# Mutating a minibinder against dihydrofolate reductase

Target, a dihydrofolate reductase from Actinomycetota: MKLIAIAIVAANGVIGDGVDQPFKFSEDFARFKRVTMGHPLIMGRKTFDSMGLLPGRFSIVITRTPEKLDFPLDKKGTPRAIAVSSLEEAIGEASKRADVAYVLGGGQIYRAAMDYLDEIDLTEVPKDAEGTVTFPELGVQWQEVSREPRSEFDFVTYRRAL

Starting binder, 81 residues: QKNLTPAERKLLDKLIDLLMENEDLLFQAKFFAKLYEQKARNTDDEDKKKEYKALAEFFKKEVKAIKKFIAYLEAEIKKLQ

Structure prediction before any mutation:
């Protein structure tokens, strides 16, 4: 299974203030929907509480208390999401369901995922933002493999080198 | 799942479709509320700032309305499950 982190990041590495993302763009929102559609989404509890369930995408919610979450059923009577207590459990559940899964954060989830990620898809904004939550630094093992310029940001893909 | 009549099955499937449509609308409305808040903060044009604040308020009201409708749909689905 290919594991991909997706995030929007400021020039100073900020991804949020603990409440919300530092920048919002309509084109980035549309891209997020297009690339994630049909894939499992791995996220922390706070990210799930903010986003809710997203149709066409199976949510895997990392929480210390997975037994406290219940999820609505689809038409087949199957839960539309699950809760797990670790990232490793989340990756296992995603791999049962798809060949590609996305990691949505928050900051602690991105940090825990770094050793498991195959790709990192960033929306890079060439402005600093205020906030305490940052995306982990990309070490030399991470190579930029594409950059799609836009008027206010770039879509950038990084892939792990051998 | 309960044993449902064909009519109850059609109703349940429609309620689930409406729930999923409104979850997508909720995510969009939350996004646009925050987008227009950001646009209001980042402009020096007072006419645009007023317009962006009004749009942000519009989408905040939509978030509240959609949340109420989702709660209604969830309650109706539970009656059939």
């Amino acid at each position: 299974m290919k594991l991909i982190a997706i995030a929007i990041v400021a020039a100073n590495g900020v991804i949020g203030d603990g409440v919300d993302q530092p920048f919002k763009f309509s084109e980035d929102f549309a891209r997020f929907k297009r690339v994630t559609m049909g894939h499992p989404l791995i996220m922390g509890r706070k990210t799930f509480d903010s986003m809710g369930l997203l149709p066409g995408r199976f949510s895997i919610v990392i929480t210390r208390t997975p037994e406290k979450l219940d999820f609505p059923l689809d038409k087949k009577g199957t839960p539309r999401a699950i809760a797990v207590s670790s990232l490793e459990e989340a990756i296992g559940e995603a791999s049962k369901r798809a060949d590609v899964a996305y990691v949505l954060g928050g900051g602690q989830i991105y940090r825990a995922a770094m050793d498991y990620l195959d790709e990192i898809d960033l929306t890079e904004v060439p402005k600093d933002a205020e906030g305490t939550v940052t995306f982990p630094e990309l070490g030399v093992q991470w190579q930029e493999v594409s950059r799609e310029p836009r008027s206010e940001f770039d879509f950038v893909t990084y892939r792990r080198a051998l | 799942q309960k044993n449902l009549t064909p009519a109850e099955r059609k109703l349940l499937d429609k309620l689930i479709d409406l729930l999923m449509e409104n979850e997508d609308l909720l995510f969009q409305a939350k996004f646009f509320a925050k987008l227009y808040e950001q646009k209001a903060r980042n402009t020096d044009d007072e006419d645009k700032k007023k317009e962006y604040k009004a749009l942000a308020e519009f989408f905040k009201k939509e978030v509240k309305a959609i949340k109420k409708f989702i709660a209604y749909l969830e309650a109706e689905i539970k009656k059939l499950q």

The binder's first helix lies across a hydrophobic patch formed by target F29, F32, M51, L54 and P55. Around it sit the target's positively charged K24, K33, K75 and R80.

All structures here are predicted, and the binding outcomes are computed from their interfaces, not measured. Each mutant is made from the running best and compared with it, and only improvements are carried forward.

## The hydrophobic patch and its rim

What does F27→G do, given that binder F27 rests against target F29, F32, M51 and L54? The mutant is predicted to bind far more weakly, and the model cannot place it reliably. Glycine has no side chain, so it probably leaves the patch uncovered.

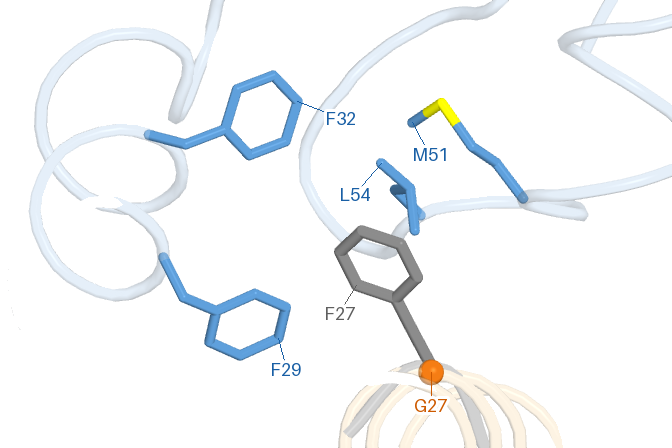
F27→G overlaid on the earlier pose, with the old side chain gray, the new residue orange, and target F29, F32, M51 and L54 blue. The close-ups each come from a single predicted structure, whose polar contacts are dashed; only those that persist from model to model count as bonds in the text.

Binder E23 touches target P55 and forms a salt bridge with target R80, so what follows the charge reversal E23→R? Predicted binding is about the same. Arginine trades both contacts for packing against target L53, while binder Q38 loses touch with target F23. The salt bridge appears replaceable.

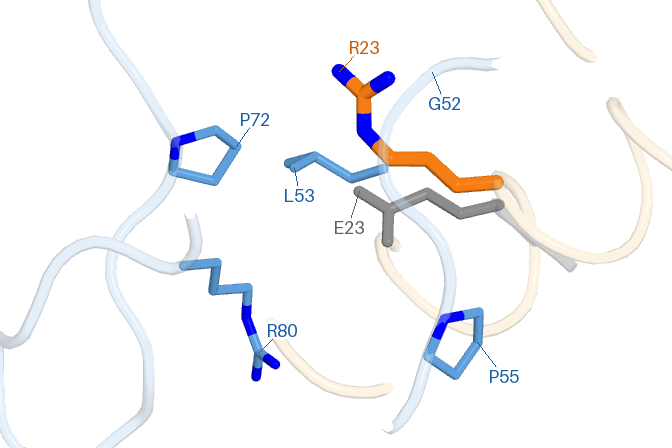
E23→R with target L53, P55, P72 and R80.

How does E23→I fare, with a hydrophobic side chain replacing that partner of target P55 and R80? The model finds binding about as likely as before. Isoleucine also meets target L53, and binder Q38 again leaves target F23. This rim position seems to accept varied chemistry.

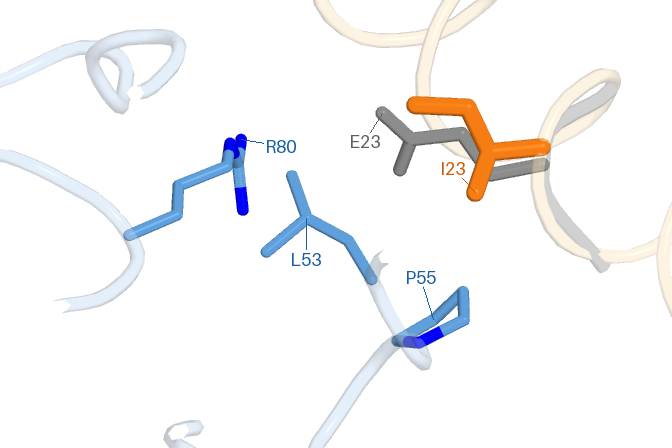
E23→I with target L53, P55 and R80.

What if F27→A puts a methyl group where the binder's ring meets the hydrophobic patch? Binding becomes far less likely, by the model. No dependable pose emerges, presumably because alanine is too short to span the patch.

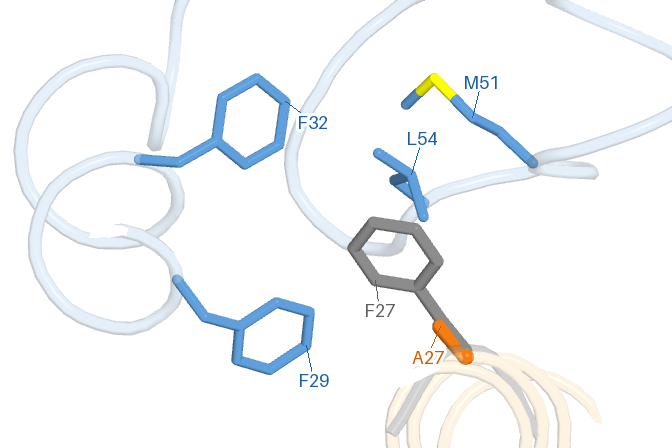
F27→A overlaid on the earlier pose, with target F29, F32, M51 and L54.

## The target's K75 loop and the neighboring patch

Early in the first helix, binder R9 only grazes target K75, so what comes of R9→K? This mutant is predicted to bind more tightly and becomes the running best. The lysine forms a hydrogen bond to the backbone of target K75. Since the charge is unchanged, the gain probably reflects a better-placed donor.

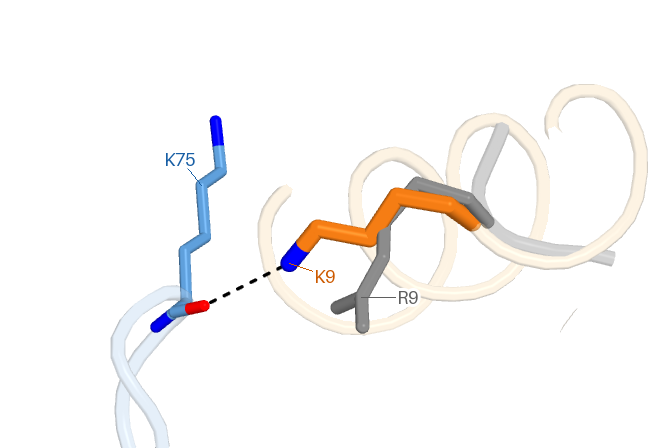
R9→K beside target K75.

Can the binder's aromatic contact with target F29, F32, M51 and L54 be made aliphatic, through F27→I? Much weaker binding is predicted, with no reliable placement. Isoleucine is hydrophobic but smaller and branched near the backbone, which suggests that size and shape matter here.

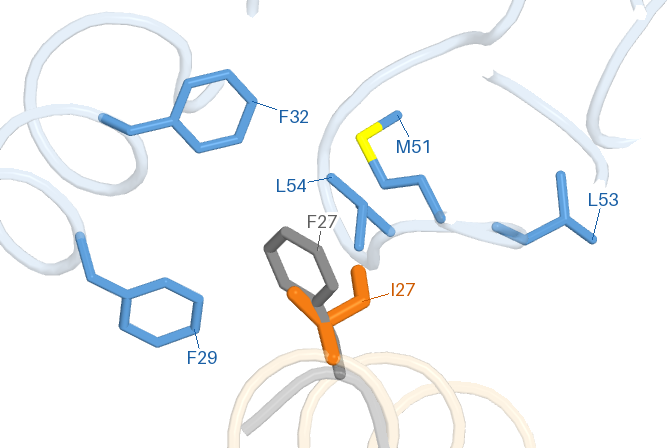
F27→I overlaid on the earlier pose, with target F29, F32, M51, L53 and L54.

What does L19→M change, where the binder's leucine just brushes target P72 and R80? Computed binding holds about steady. Methionine settles against target P72, but this peripheral contact apparently adds little.

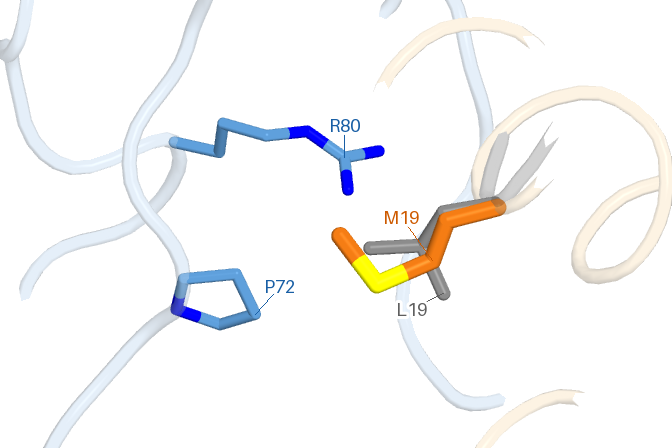
L19→M with target P72 and R80.

## The ends of the interface and the second helix

At the opposite end, binder Q38 lies against target K24 and hydrogen-bonds to its backbone, so how does Q38→M fare? The mutant is expected to bind about as well. Methionine gives up the hydrogen bond but touches both target F23 and K24, and the extra packing may offset the loss.

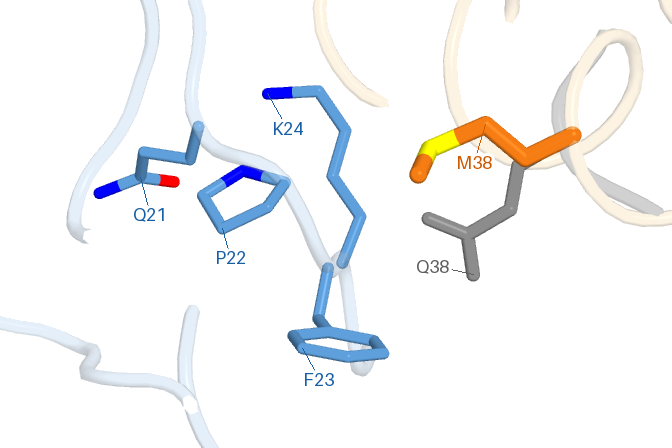
Q38→M with target Q21, P22, F23 and K24.

What happens when D13→I replaces a binder aspartate that leans on target K75? By the model, the mutant is far less likely to bind. There is no trustworthy pose to explain why, though an acid may suit the nearby lysine better than a branched hydrocarbon does.

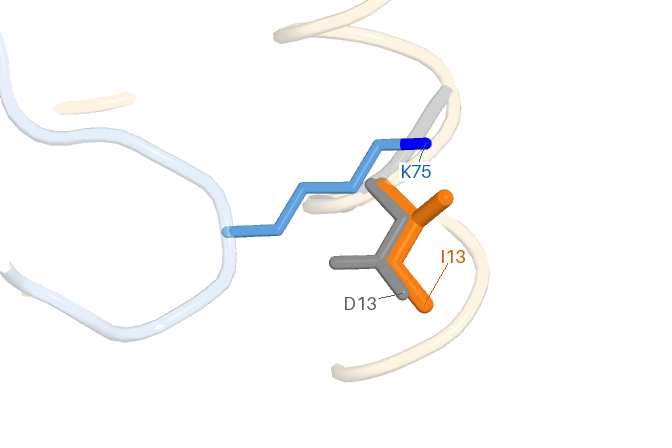
D13→I overlaid on the earlier pose, beside target K75.

Binder K9 hydrogen-bonds to the backbone of target K75, so what does K9→Y do? Predicted binding weakens sharply. Tyrosine makes no lasting contact with the target, perhaps because its rigid ring cannot put a donor where flexible lysine does.

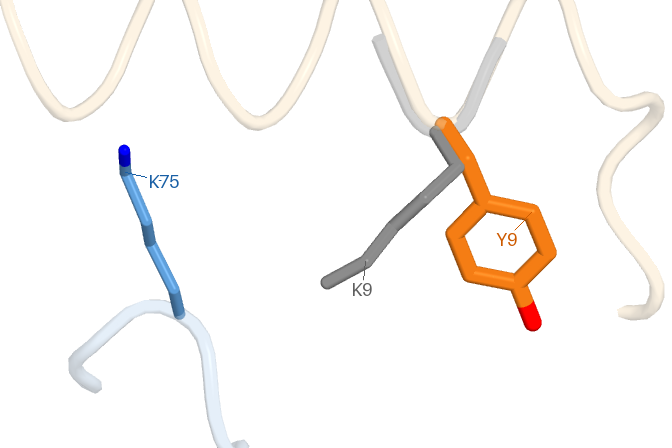
K9→Y beside target K75.

Does K50→A matter, at a position in the binder's second helix without stable target contacts? The prediction hardly moves. Alanine makes none either, as fits a position outside the interface.

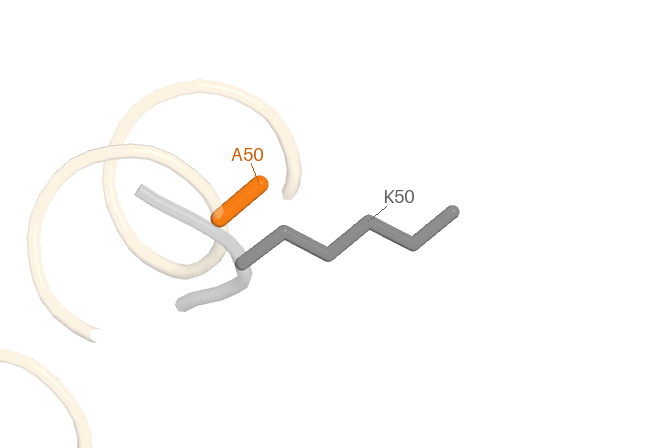
K50→A, with no target residue close enough to draw.

## Around target F29 and K75

Binder Q28 sits against target F29, so what is the effect of Q28→H? Modelled binding is essentially unchanged. Histidine keeps that contact, and binder F32 gains one with target S26, apparently without much benefit.

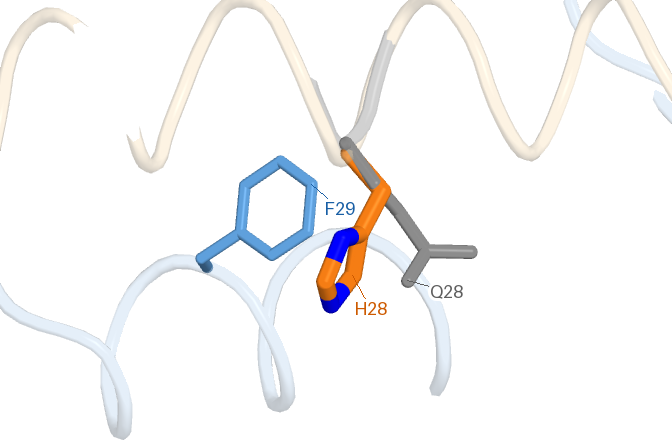
Q28→H beside target F29.

How does F27→V fare, with valine replacing the binder ring that covers the hydrophobic patch? It is predicted to bind much more weakly and finds no convincing pose. Like glycine, alanine and isoleucine, valine probably offers too little surface.

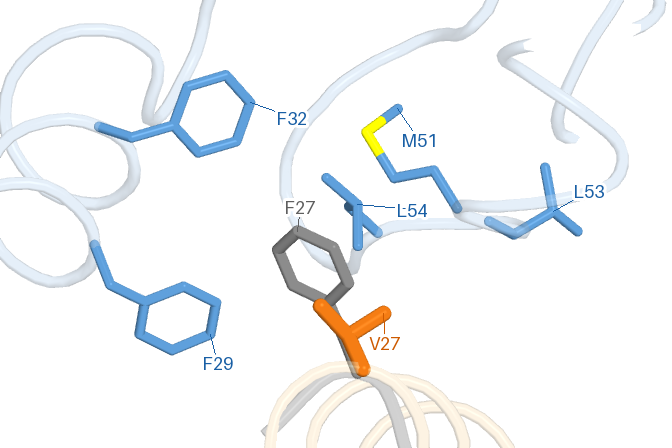
F27→V overlaid on the earlier pose, with target F29, F32, M51, L53 and L54.

What follows I16→G, at a binder position that presses on target K75? The model makes binding far less likely. Glycine holds no steady contact, and binder K9 loses its hydrogen bond, although binder D13 gains a salt bridge to target K75. Isoleucine may help position that lysine and its loop.

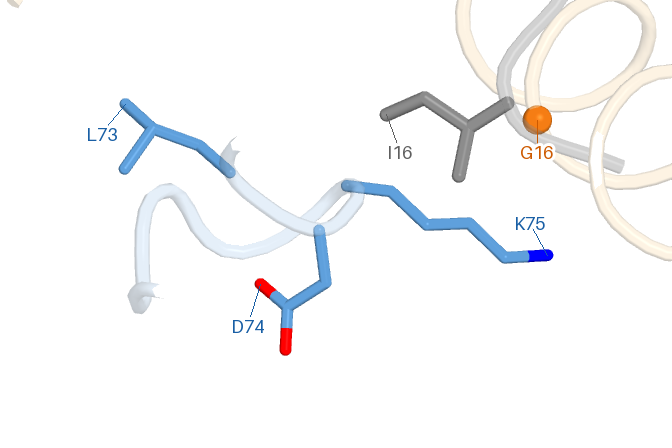
I16→G with target L73, D74 and K75.

What if Q28→D puts an acid where the binder's glutamine meets target F29? Tighter binding is predicted, and this mutant, which also carries R9→K, becomes the running best. Binder D28 takes over the salt bridge to target K33 from binder D24, and binder F27 now touches that lysine too. This rearrangement, not seen with histidine, plausibly explains the gain.

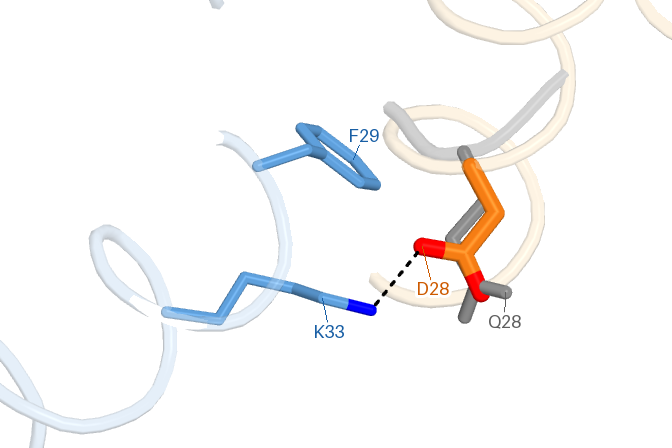
Q28→D with target F29 and K33.

Binder D17 forms a salt bridge with target K75, so what does D17→V do? The mutant is expected to bind more weakly. Valine scarcely reaches the lysine and binder K9 loses its hydrogen bond, while binder Q81 picks up target L73. The lost polar contacts probably outweigh the new packing.

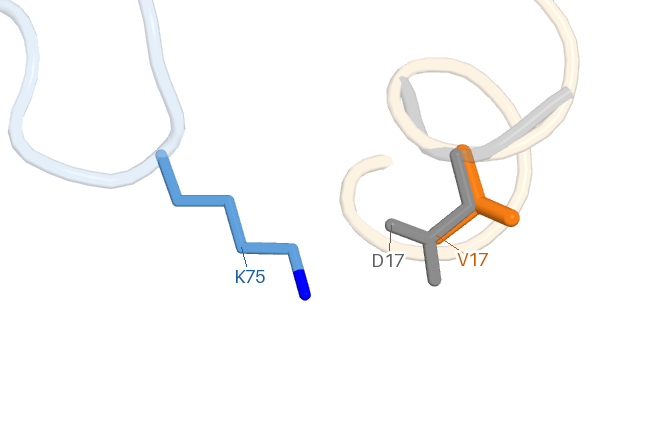
D17→V beside target K75.

## The backbone at target S50

What comes of K30→M, where the binder's lysine hydrogen-bonds to the backbone of target S50? Predicted binding stays about level. Methionine only skims target S50 and M51, so the hydrogen bond seems dispensable.

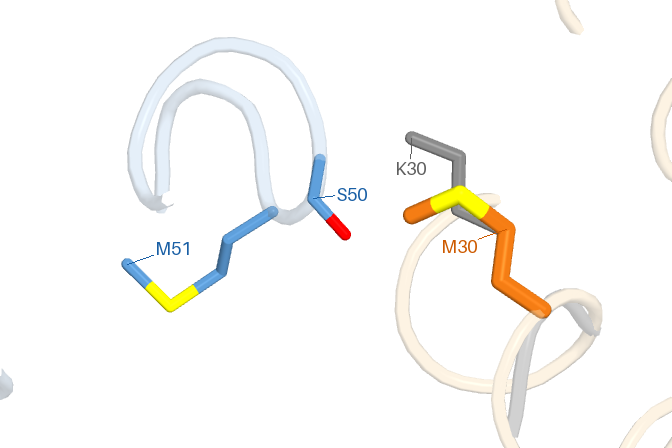
K30→M with target S50 and M51.

And what if K30→E gives that partner of target S50 the opposite charge? Binding is predicted to be far weaker. Glutamate has no persistent target contact, and binder Q38 stops packing against target K24, while binder D24 regains its salt bridge to target K33. Because methionine is tolerated, the likely cause is negative charge near the target's backbone carbonyl oxygens.

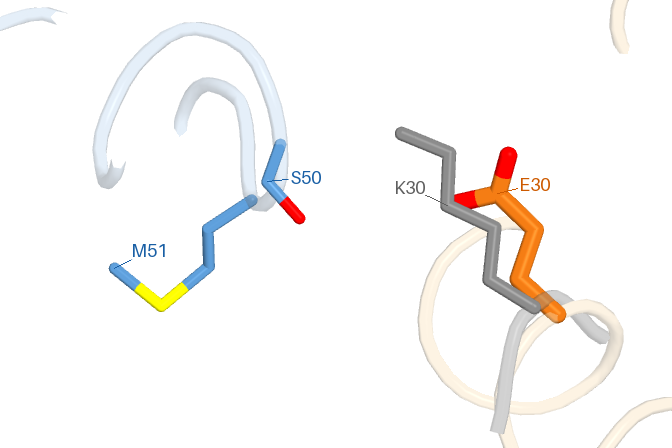
K30→E with target S50 and M51.

## The whole interface

The best design carries R9→K and Q28→D and is predicted to bind far more tightly than the starting binder.

Its sequence: QKNLTPAEKKLLDKLIDLLMENEDLLFDAKFFAKLYEQKARNTDDEDKKKEYKALAEFFKKEVKAIKKFIAYLEAEIKKLQ

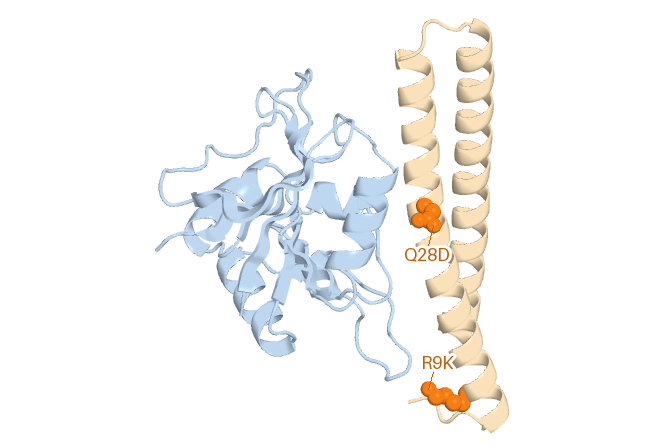
The final complex, with the target pale blue, the binder pale orange, and the side chains from R9→K and Q28→D as orange spheres.

The predictions favor a helix with a large aromatic side chain on the target's hydrophobic patch. Keep binder F27, since every smaller replacement tried fares far worse. Beside it, aspartate at binder position 28 is favored, pairing with target K33.

Around target K75, the predictions favor a cluster of binder residues: K9 for the backbone hydrogen bond, I16 for packing, and the acids D13 and D17 near the positive charge. Avoid tyrosine at 9, glycine at 16, and branched hydrophobic residues in place of those acids.

Binder positions 19, 23, 38 and 50 tolerate the substitutions tried. At binder position 30, the predictions accept lysine or methionine but strongly disfavor glutamate, even though the site is ringed with positive charge.